Interviewer: The target is the endoribonuclease YbeY: MNQVIDLQQKIQFDIAAICSYADSLSDAIAEAAGKTFSVAFISNERMKQLNSTFRGKDAATDVLSFPFEAQPFEPESDEIGDIVISAEQAQKQAAENGLSLEGEIKQLILHGVLHLCGYDHETDDGEMNARELELRDELGI

The starting nanobody, numbered sequentially, is: DVQLQASGGGSVQAGGSLRLSCVASQNISSSSPLGWYRQVPGSQRERVALIFLGDTNYAGSVEGRFTISRDNAKNSIYLQMNNLKPEDSAVYYCRAGLGRVYWGQGTQVTVSS

Computed backbone of the complex, before any changes:
């Protein structure tokens, strides 16, 4: 069961629907089968802090992914990482993209899960984009 | 490496209180999430409480009864558990970090009716 945690109070959305969606991703994504992840929703202010700490950027962003890093002497874990989403950025992007907030959130979570599974669109030859589009079609998002 | 040491478990009657402590061997970034999880034999670990960048979140089953807090000067997090119920009996673990995640050793909480 994947955990969805709402840590902000400015943006309202159906957390139960997002929980159900997150669990459906474990069924839909072969790379994530038998694995777990978490999603945390935070404010822009908190996202600015994280982006500054981990990326050196003084700005909010929409999503950050934190893959779990096993050390050589540690057993493998069923947890693949944490995804952190700015609810305020998601709302802004939903409006810009002509999507519902829930629809935008679902796309951000999918994007984050693919990063946790080892995809990296900044260094690949389009594999992440192709996989993402395939999965969005399967999930109807 | 960061090592987390959890303590404060024990046996208590229903309605009682316990305070769990988790001490880190070195400073943990204020930007790192800190949490308490619990596990009953045969089940997955479940999140009980989380503190992240000053915000808190609780599992519905413990909301209003449990309080997570941190003391950065002591590299510690705490879980104050009030009005304990038999269903709160579990091994409790502390967890810290993003990316590189650290778990504490478990501390047993047993609540008798």
């Amino acid at each position: 069961m994947n955990q969805v945690i709402d840590l902000q109070q400015k943006i309202q959305f159906d957390i139960a629907a997002i929980c159900s969606y997150a669990d459906s991703l474990s069924d839909a994504i072969a790379e994530a089968a038998g694995k777990t992840f978490s999603v945390a929703f935070i404010s822009n202010e908190r996202m600015k802090q994280l982006n500054s700490t981990f990326r050196g950027k003084d700005a909010a962003t929409d999503v950050l992914s934190f893959p779990f890093e096993a050390q050589p002497f540690e057993p493998e874990s069923d947890e693949i990482g944490d995804i952190v989403i700015s609810a305020e950025q998601a709302q802004k992007q939903a409006a810009e993209n002509g999507l519902s907030l829930e629809g935008e959130i679902k796309q951000l979570i999918l994007h984050g899960v693919l990063h946790l599974c080892g995809y990296d669109h900044e260094t690949d030859d389009g594999e992440m984009n192709a996989r993402e589009l395939e999965l969005r079609d399967e999930l109807g998002i | 490496d960061v090592q987390l040491q959890a303590s404060g478990g024990g046996s208590v009657q229903a309605g009682g209180s316990l305070r769990l402590s988790c001490v880190a061997s070195q400073n943990i970034s204020s930007s790192s999430p800190l949490g308490w999880y619990r596990q009953v034999p045969g089940s997955q670990r479940e999140r009980v409480a989380l503190i992240f960048l000053g915000d808190t979140n609780y599992a519905g089953s413990v909301e209003g009864r449990f309080t997570i807090s941190r003391d950065n000067a002591k590299n510690s997090i705490y879980l104050q558990m009030n009005n304990l119920k038999p269903e709160d009996s579990a091994v409790y673990y502390c967890r810290a970090g993003l990316g590189r995640v650290y778990w504490g050793q478990g501390t047993q909480v047993t609540v008798s009716s």

Designer: Every structure and binding outcome here comes from computation, not measurement.

Interviewer: The first round puts aspartate in place of the binder's Asn57, which lies in CDR2 against target Ile5 and Leu7 and hydrogen-bonds to the Asp6 backbone. What consequence does that have for binding?

Designer: Essentially none is predicted, so the starting design remains the baseline. Asp57 keeps only Ile5, and the binder's Leu50 loses its own Ile5 contact. The hydrogen bond appears dispensable.

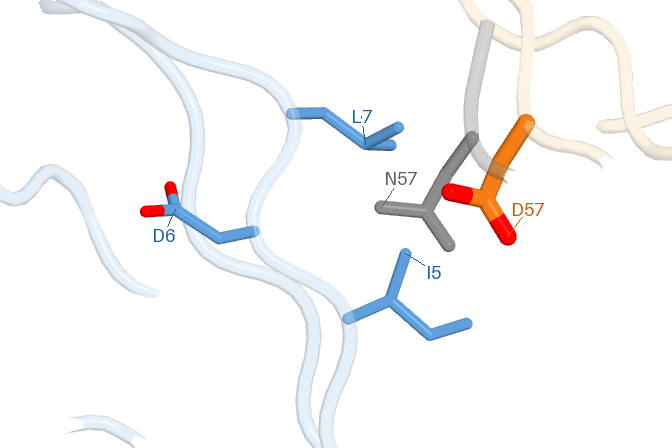
Aspartate replacing Asn57 near target Ile5, Asp6 and Leu7, with the old side chain gray, the new one orange and target residues blue. The close-ups each come from a single predicted structure, whose polar contacts are dashed; the text follows the consensus of the predictions, so the two can differ.

Interviewer: Next, glutamate in place of Leu53, lysine for Gly97, isoleucine for Leu98 and glutamine for Arg100. Leu53 holds target Arg46 by packing and a backbone hydrogen bond. In CDR3, Gly97 grazes target Asp82, Leu98 nestles against Phe54, Phe66 and Asp82, and Arg100 meets Gln71. Worth it?

Designer: Probably not; binding is predicted to fall sharply. No reliable complex emerges, and the blame can't be divided among four substitutions.

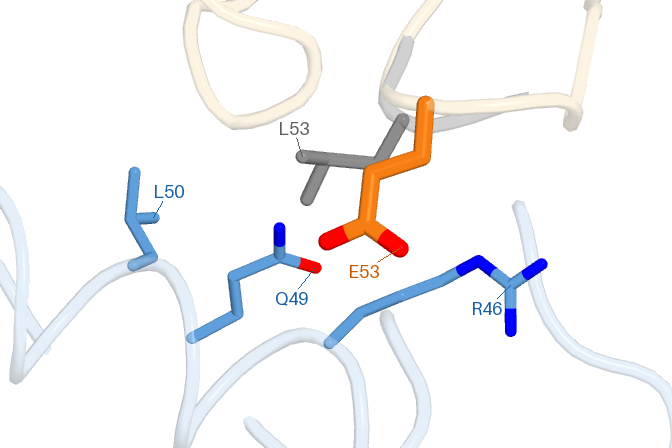
Glutamate replacing Leu53, beside target Arg46, Gln49 and Leu50.

Interviewer: Is binding diminished with only arginine in place of Leu98, the residue against target Phe54, Phe66 and Asp82?

Designer: Yes, greatly, in the prediction, with no dependable placement of the binder. Although Asp82 offers an opposite charge, the two aromatic rings probably favor a compact, nonpolar neighbor.

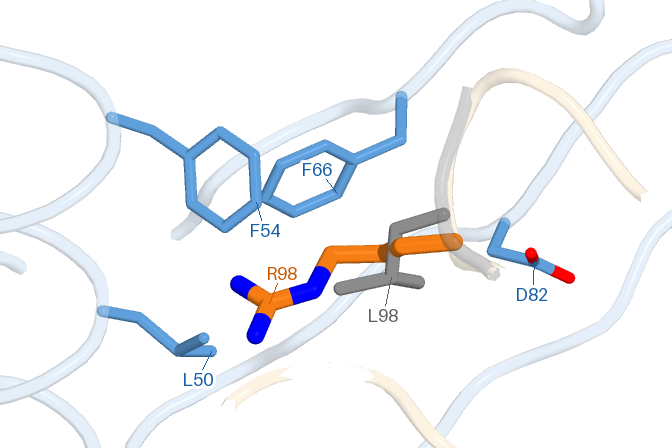
Arginine replacing Leu98, overlaid on the baseline pose near target Leu50, Phe54, Phe66 and Asp82.

Interviewer: Take alanine in place of Gly54, proline for Asp55, valine for Leu98 and aspartate for Gly99. Gly54 brushes target Arg46, while Asp55 forms a salt bridge with it and touches Leu7. Leu98 has its aromatic patch, and Gly99 hydrogen-bonds to target Glu69, backbone to backbone. What's the expected outcome?

Designer: Likely much impaired relative to the baseline, with no trustworthy docking. Proline can't form that salt bridge and valine has less reach than leucine, but neither effect is isolated.

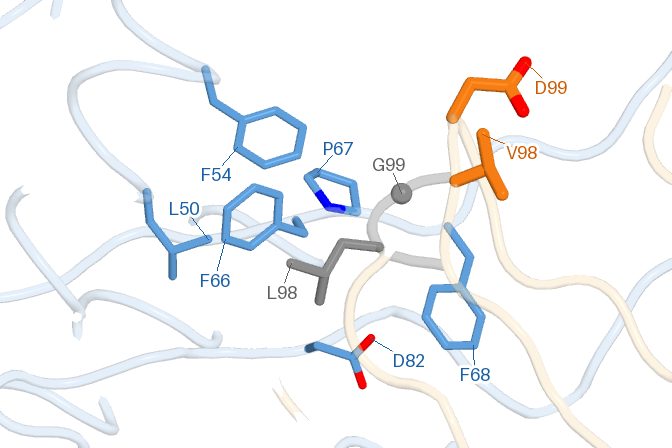
Valine replacing Leu98 and aspartate replacing Gly99, overlaid on the baseline pose near target Phe54, Phe66, Pro67 and Phe68.

Interviewer: In CDR1, Ser31 touches target Thr53 and hydrogen-bonds to it. What happens to affinity with alanine in its place?

Designer: Predicted affinity holds about steady, and the baseline stays. Alanine still rests on Thr53 without the hydrogen bond, suggesting that the hydroxyl contributes little.

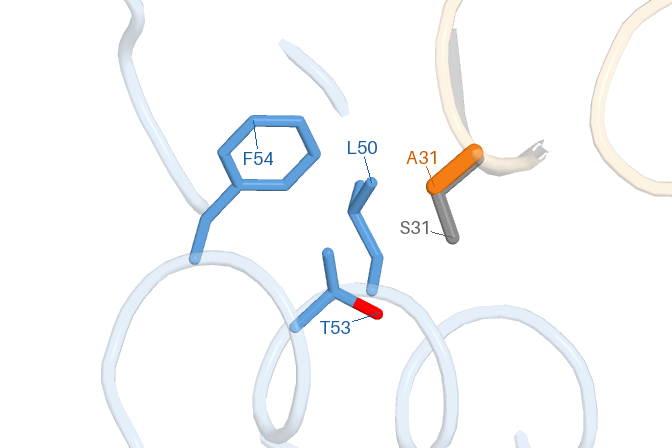
Alanine replacing Ser31, beside target Leu50, Thr53 and Phe54.

Interviewer: What does lysine in place of the binder's Gly54, just within reach of target Arg46, do to binding?

Designer: Modelled binding becomes weaker. Lysine hardly touches Arg46 either, and neighboring Leu53 loses its backbone hydrogen bond to it, although the binder's Arg100 gains a salt bridge with target Glu69. A positive charge near Arg46 may be unwelcome, or the loop may need glycine's flexibility.

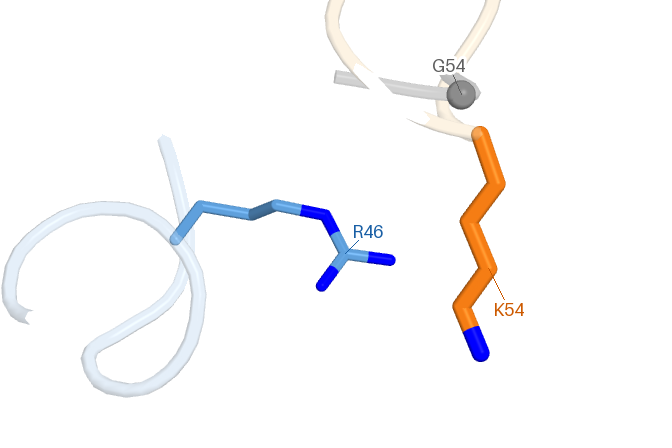
Lysine replacing Gly54, near target Arg46.

Interviewer: I'm thinking about alanine in place of Gly99, whose backbone bonds to that of target Glu69. Worth it?

Designer: Probably not; a steep drop in binding is predicted, and the complex becomes uncertain. Alanine adds just a methyl group, so I infer that there is very little room, or that the backbone takes a shape suited only to glycine.

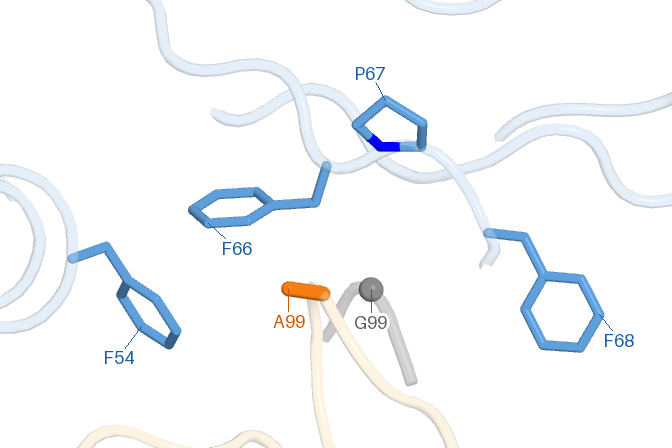
Alanine replacing Gly99, near target Phe54, Phe66, Pro67 and Phe68.

Interviewer: And is binding diminished with only aspartate in place of Gly99, at that same link to Glu69?

Designer: Yes, severely, by prediction, again without a credible complex. Repulsion from target Glu69 could contribute, but neutral alanine also does badly, so losing glycine is the simpler explanation. This substitution alone could account for round four.

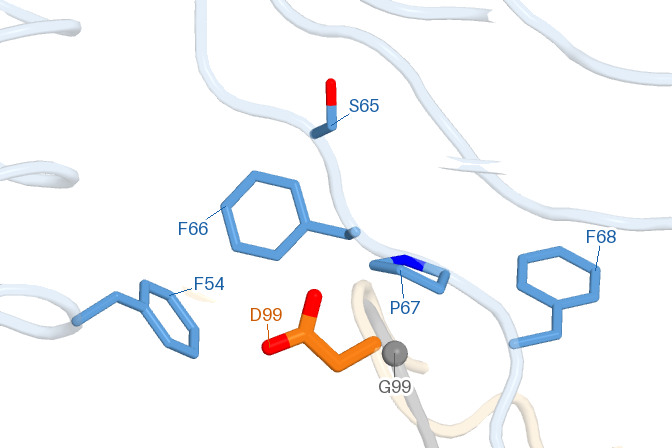
Aspartate replacing Gly99, overlaid on the baseline pose near target Phe54, Ser65, Phe66, Pro67 and Phe68.

Interviewer: Now tyrosine in place of Phe52, glutamate for Asp55, phenylalanine for Gly97 and serine for Gly99. Phe52, in CDR2, lies against target Leu7 and Leu50. The others meet target Arg46 and Leu7, the edge of Asp82, and Glu69, respectively. What should we expect?

Designer: Binding is likely far poorer than the baseline's, with no settled arrangement. Removing Gly99 is a suspect, though the other three could contribute.

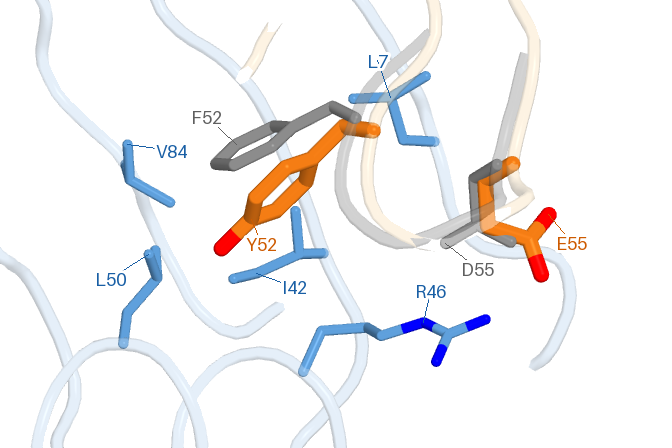
Tyrosine replacing Phe52 and glutamate replacing Asp55, overlaid on the baseline pose near target Leu7, Ile42, Arg46, Leu50 and Val84.

Interviewer: What happens to affinity with tyrosine in place of Phe52 alone, against those two target leucines?

Designer: Predicted affinity falls steeply, and the binder finds no convincing position. Tyrosine adds only a hydroxyl, which probably crowds this greasy site or is buried without a hydrogen-bond partner.

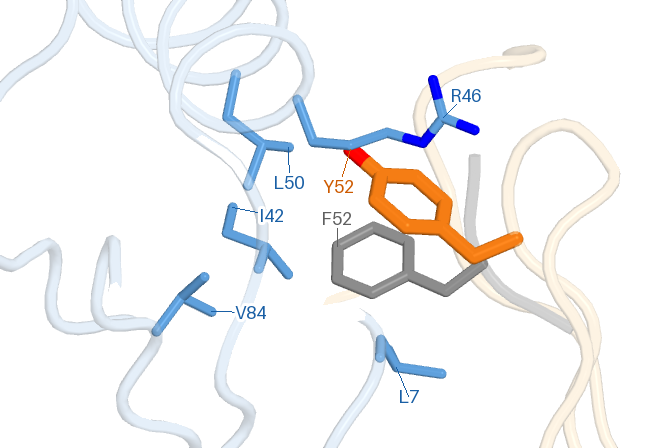
Tyrosine replacing Phe52, among target Leu7, Ile42, Arg46, Leu50 and Val84.

Interviewer: Combine that tyrosine with phenylalanine in place of Leu53, alanine for Asp55 and asparagine for Arg95. Leu53 and Asp55 both engage target Arg46, and Arg95 forms a salt bridge with target Asp82. What is the consequence?

Designer: Computed binding becomes much weaker, with no reliable pose. The charges for both salt bridges are gone, but tyrosine does comparable damage alone, so their value remains unclear.

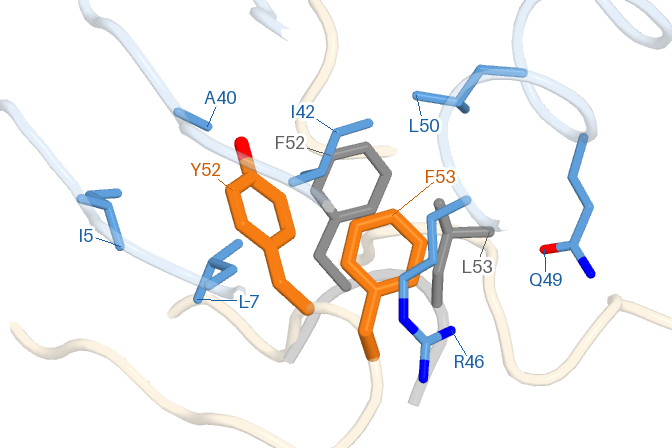
Tyrosine replacing Phe52 and phenylalanine replacing Leu53, near target Ile5, Leu7, Ile42, Arg46, Gln49 and Leu50.

Interviewer: Consider isoleucine in place of Ser31, phenylalanine for Leu53, glutamate for Asn57 and valine for Leu98. The originals touch target Thr53, Arg46, the Ile5 to Leu7 stretch, and the aromatic patch, respectively. Worth it?

Designer: Probably not; binding is predicted to drop heavily, and the docking is unresolved. Valine may underfill Leu98's space, or phenylalanine may crowd Arg46, but this round can't separate the causes.

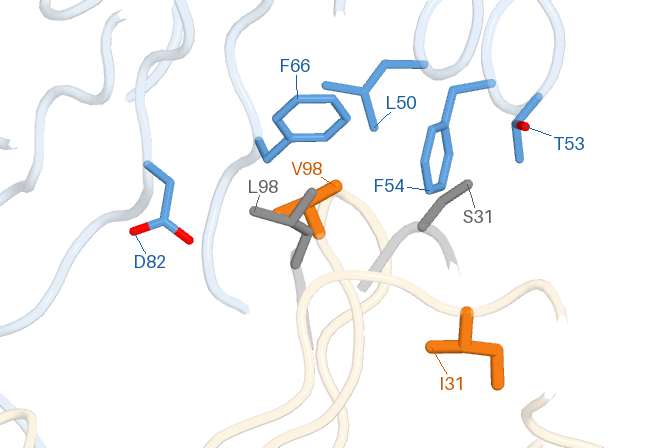
Valine replacing Leu98 and isoleucine replacing Ser31, near target Leu50, Thr53, Phe54, Phe66 and Asp82.

Interviewer: Try aspartate in place of Ser31, methionine for Leu98, aspartate for Gly99 and isoleucine for Val101. Val101 rests on target Phe68, and the others on Thr53, the aromatic patch and Glu69, as before. Is binding diminished?

Designer: Yes, strongly, in the model, which yields no dependable complex. Aspartate at 99 is enough to do that, so we learn little about its companions.

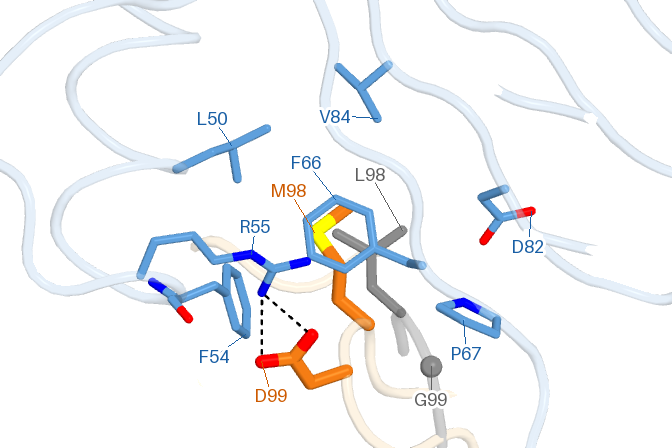
Methionine replacing Leu98 and aspartate replacing Gly99, near target Leu50, Phe54, Phe66, Pro67 and Asp82.

Interviewer: Give me the expected outcome for arginine in place of the binder's Gly54, on the fringe of target Arg46.

Designer: Likely much impaired against the baseline. Unlike lysine, arginine leaves no believable pose. Both results fit charge repulsion or a loop that tolerates long side chains poorly.

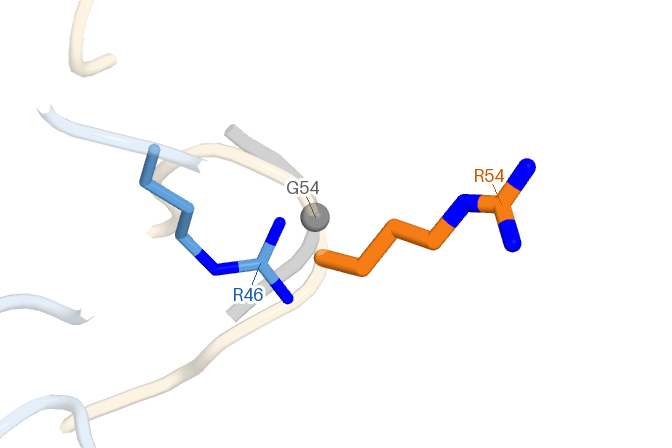
Arginine replacing Gly54, near target Arg46.

Interviewer: What happens to affinity with leucine in place of Phe52, against target Leu7 and Leu50?

Designer: Predicted affinity rises, and this becomes the baseline. Leu52 touches the same two leucines, so the contacts alone don't explain the gain. Considering tyrosine's result, the site may prefer a smaller, purely nonpolar side chain.

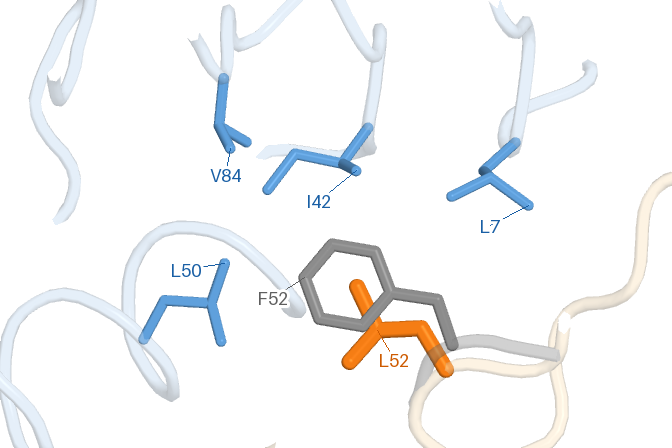
Leucine replacing Phe52, among target Leu7, Ile42, Leu50 and Val84.

Interviewer: On that baseline, put glutamate in place of Ser30, histidine for Leu52, glycine for Leu53 and arginine for Gly99. Ser30 has no lasting target contact, Leu52 meets the two leucines, Leu53 lies on Arg46 and Gln49, and Gly99 bonds to Glu69. What does that do?

Designer: Binding is predicted to become far weaker, with no clear docking. Two nonpolar side chains and the sensitive glycine go together, so several causes are plausible.

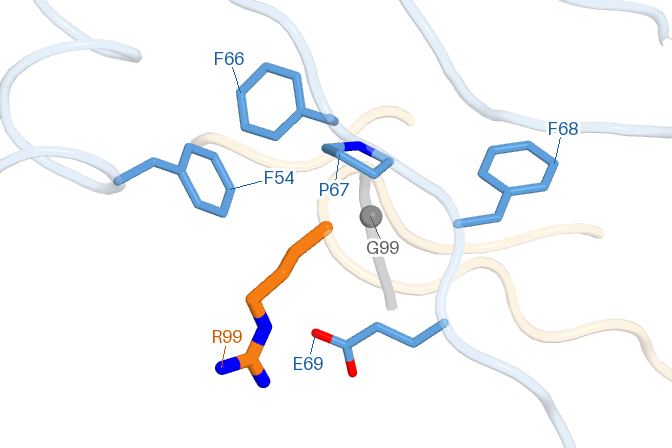
Arginine replacing Gly99, overlaid on the baseline pose near target Phe54, Phe66, Pro67, Phe68 and Glu69.

Interviewer: Then isoleucine in place of Ser31, asparagine for Ser32, valine for Leu34 and isoleucine for Thr56. Ser31 bonds to target Thr53, Ser32 skims target Phe54, Leu34 makes no persistent contact, and Thr56 grazes target Leu7. Worth it?

Designer: Probably, yes. A gain in binding is predicted, and all four join the baseline. None of the three new CDR1 residues holds the target steadily, and Ile56 still only grazes Leu7. The binder's Leu53 and Leu98 now reach target Leu50, while Leu52 loses it and the binder's own Leu50 leaves target Leu7. The loops may settle differently, but no single substitution can take the credit.

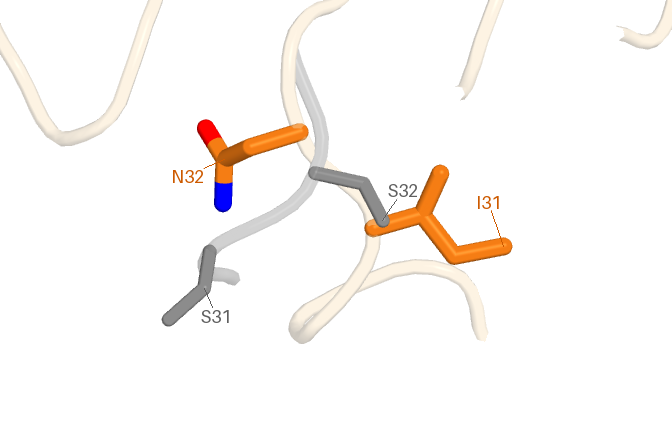
Isoleucine replacing Ser31 and asparagine replacing Ser32, with the old binder overlaid on the new pose and no target residue close enough to draw.

Interviewer: Which design is best overall?

Designer: That one, carrying Ile31, Asn32, Val34, Leu52 and Ile56. It has a confidently modelled interface and is predicted to bind far better than the start: DVQLQASGGGSVQAGGSLRLSCVASQNISSINPVGWYRQVPGSQRERVALILLGDINYAGSVEGRFTISRDNAKNSIYLQMNNLKPEDSAVYYCRAGLGRVYWGQGTQVTVSS

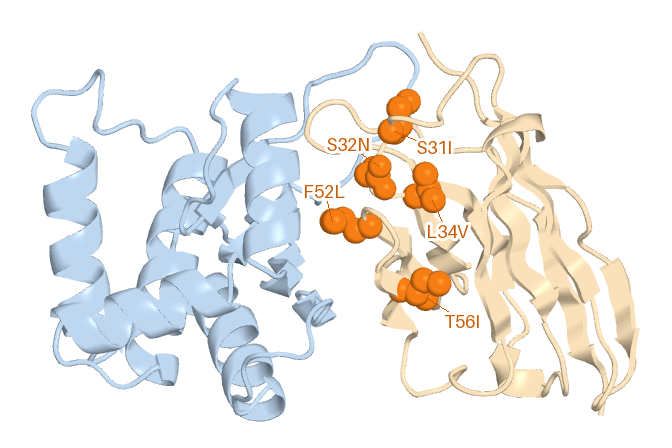
The final complex, with the target pale blue, the binder pale orange and side chains that differ from the start as orange spheres.

Interviewer: What does this target want from a binder?

Designer: The predictions favor nonpolar packing from CDR2 and CDR3. That means leucine at 52 against target Leu7, leucine at 98 against target Leu50, Phe54 and Phe66, and glycine at 99 for the backbone link to Glu69.

The best model also keeps the binder's Leu53 and Asp55 on target Arg46, Arg95 paired with Asp82, Val101 on Phe68, and framework Gln44, Arg45 and Arg47 hydrogen-bonded near the target's N-terminus, though none is tested alone. The hydrogen bonds from binder positions 31 and 57 seem optional.

The predictions argue against tyrosine at 52, arginine at 98, long positive side chains at 54, and even a small side chain at 99.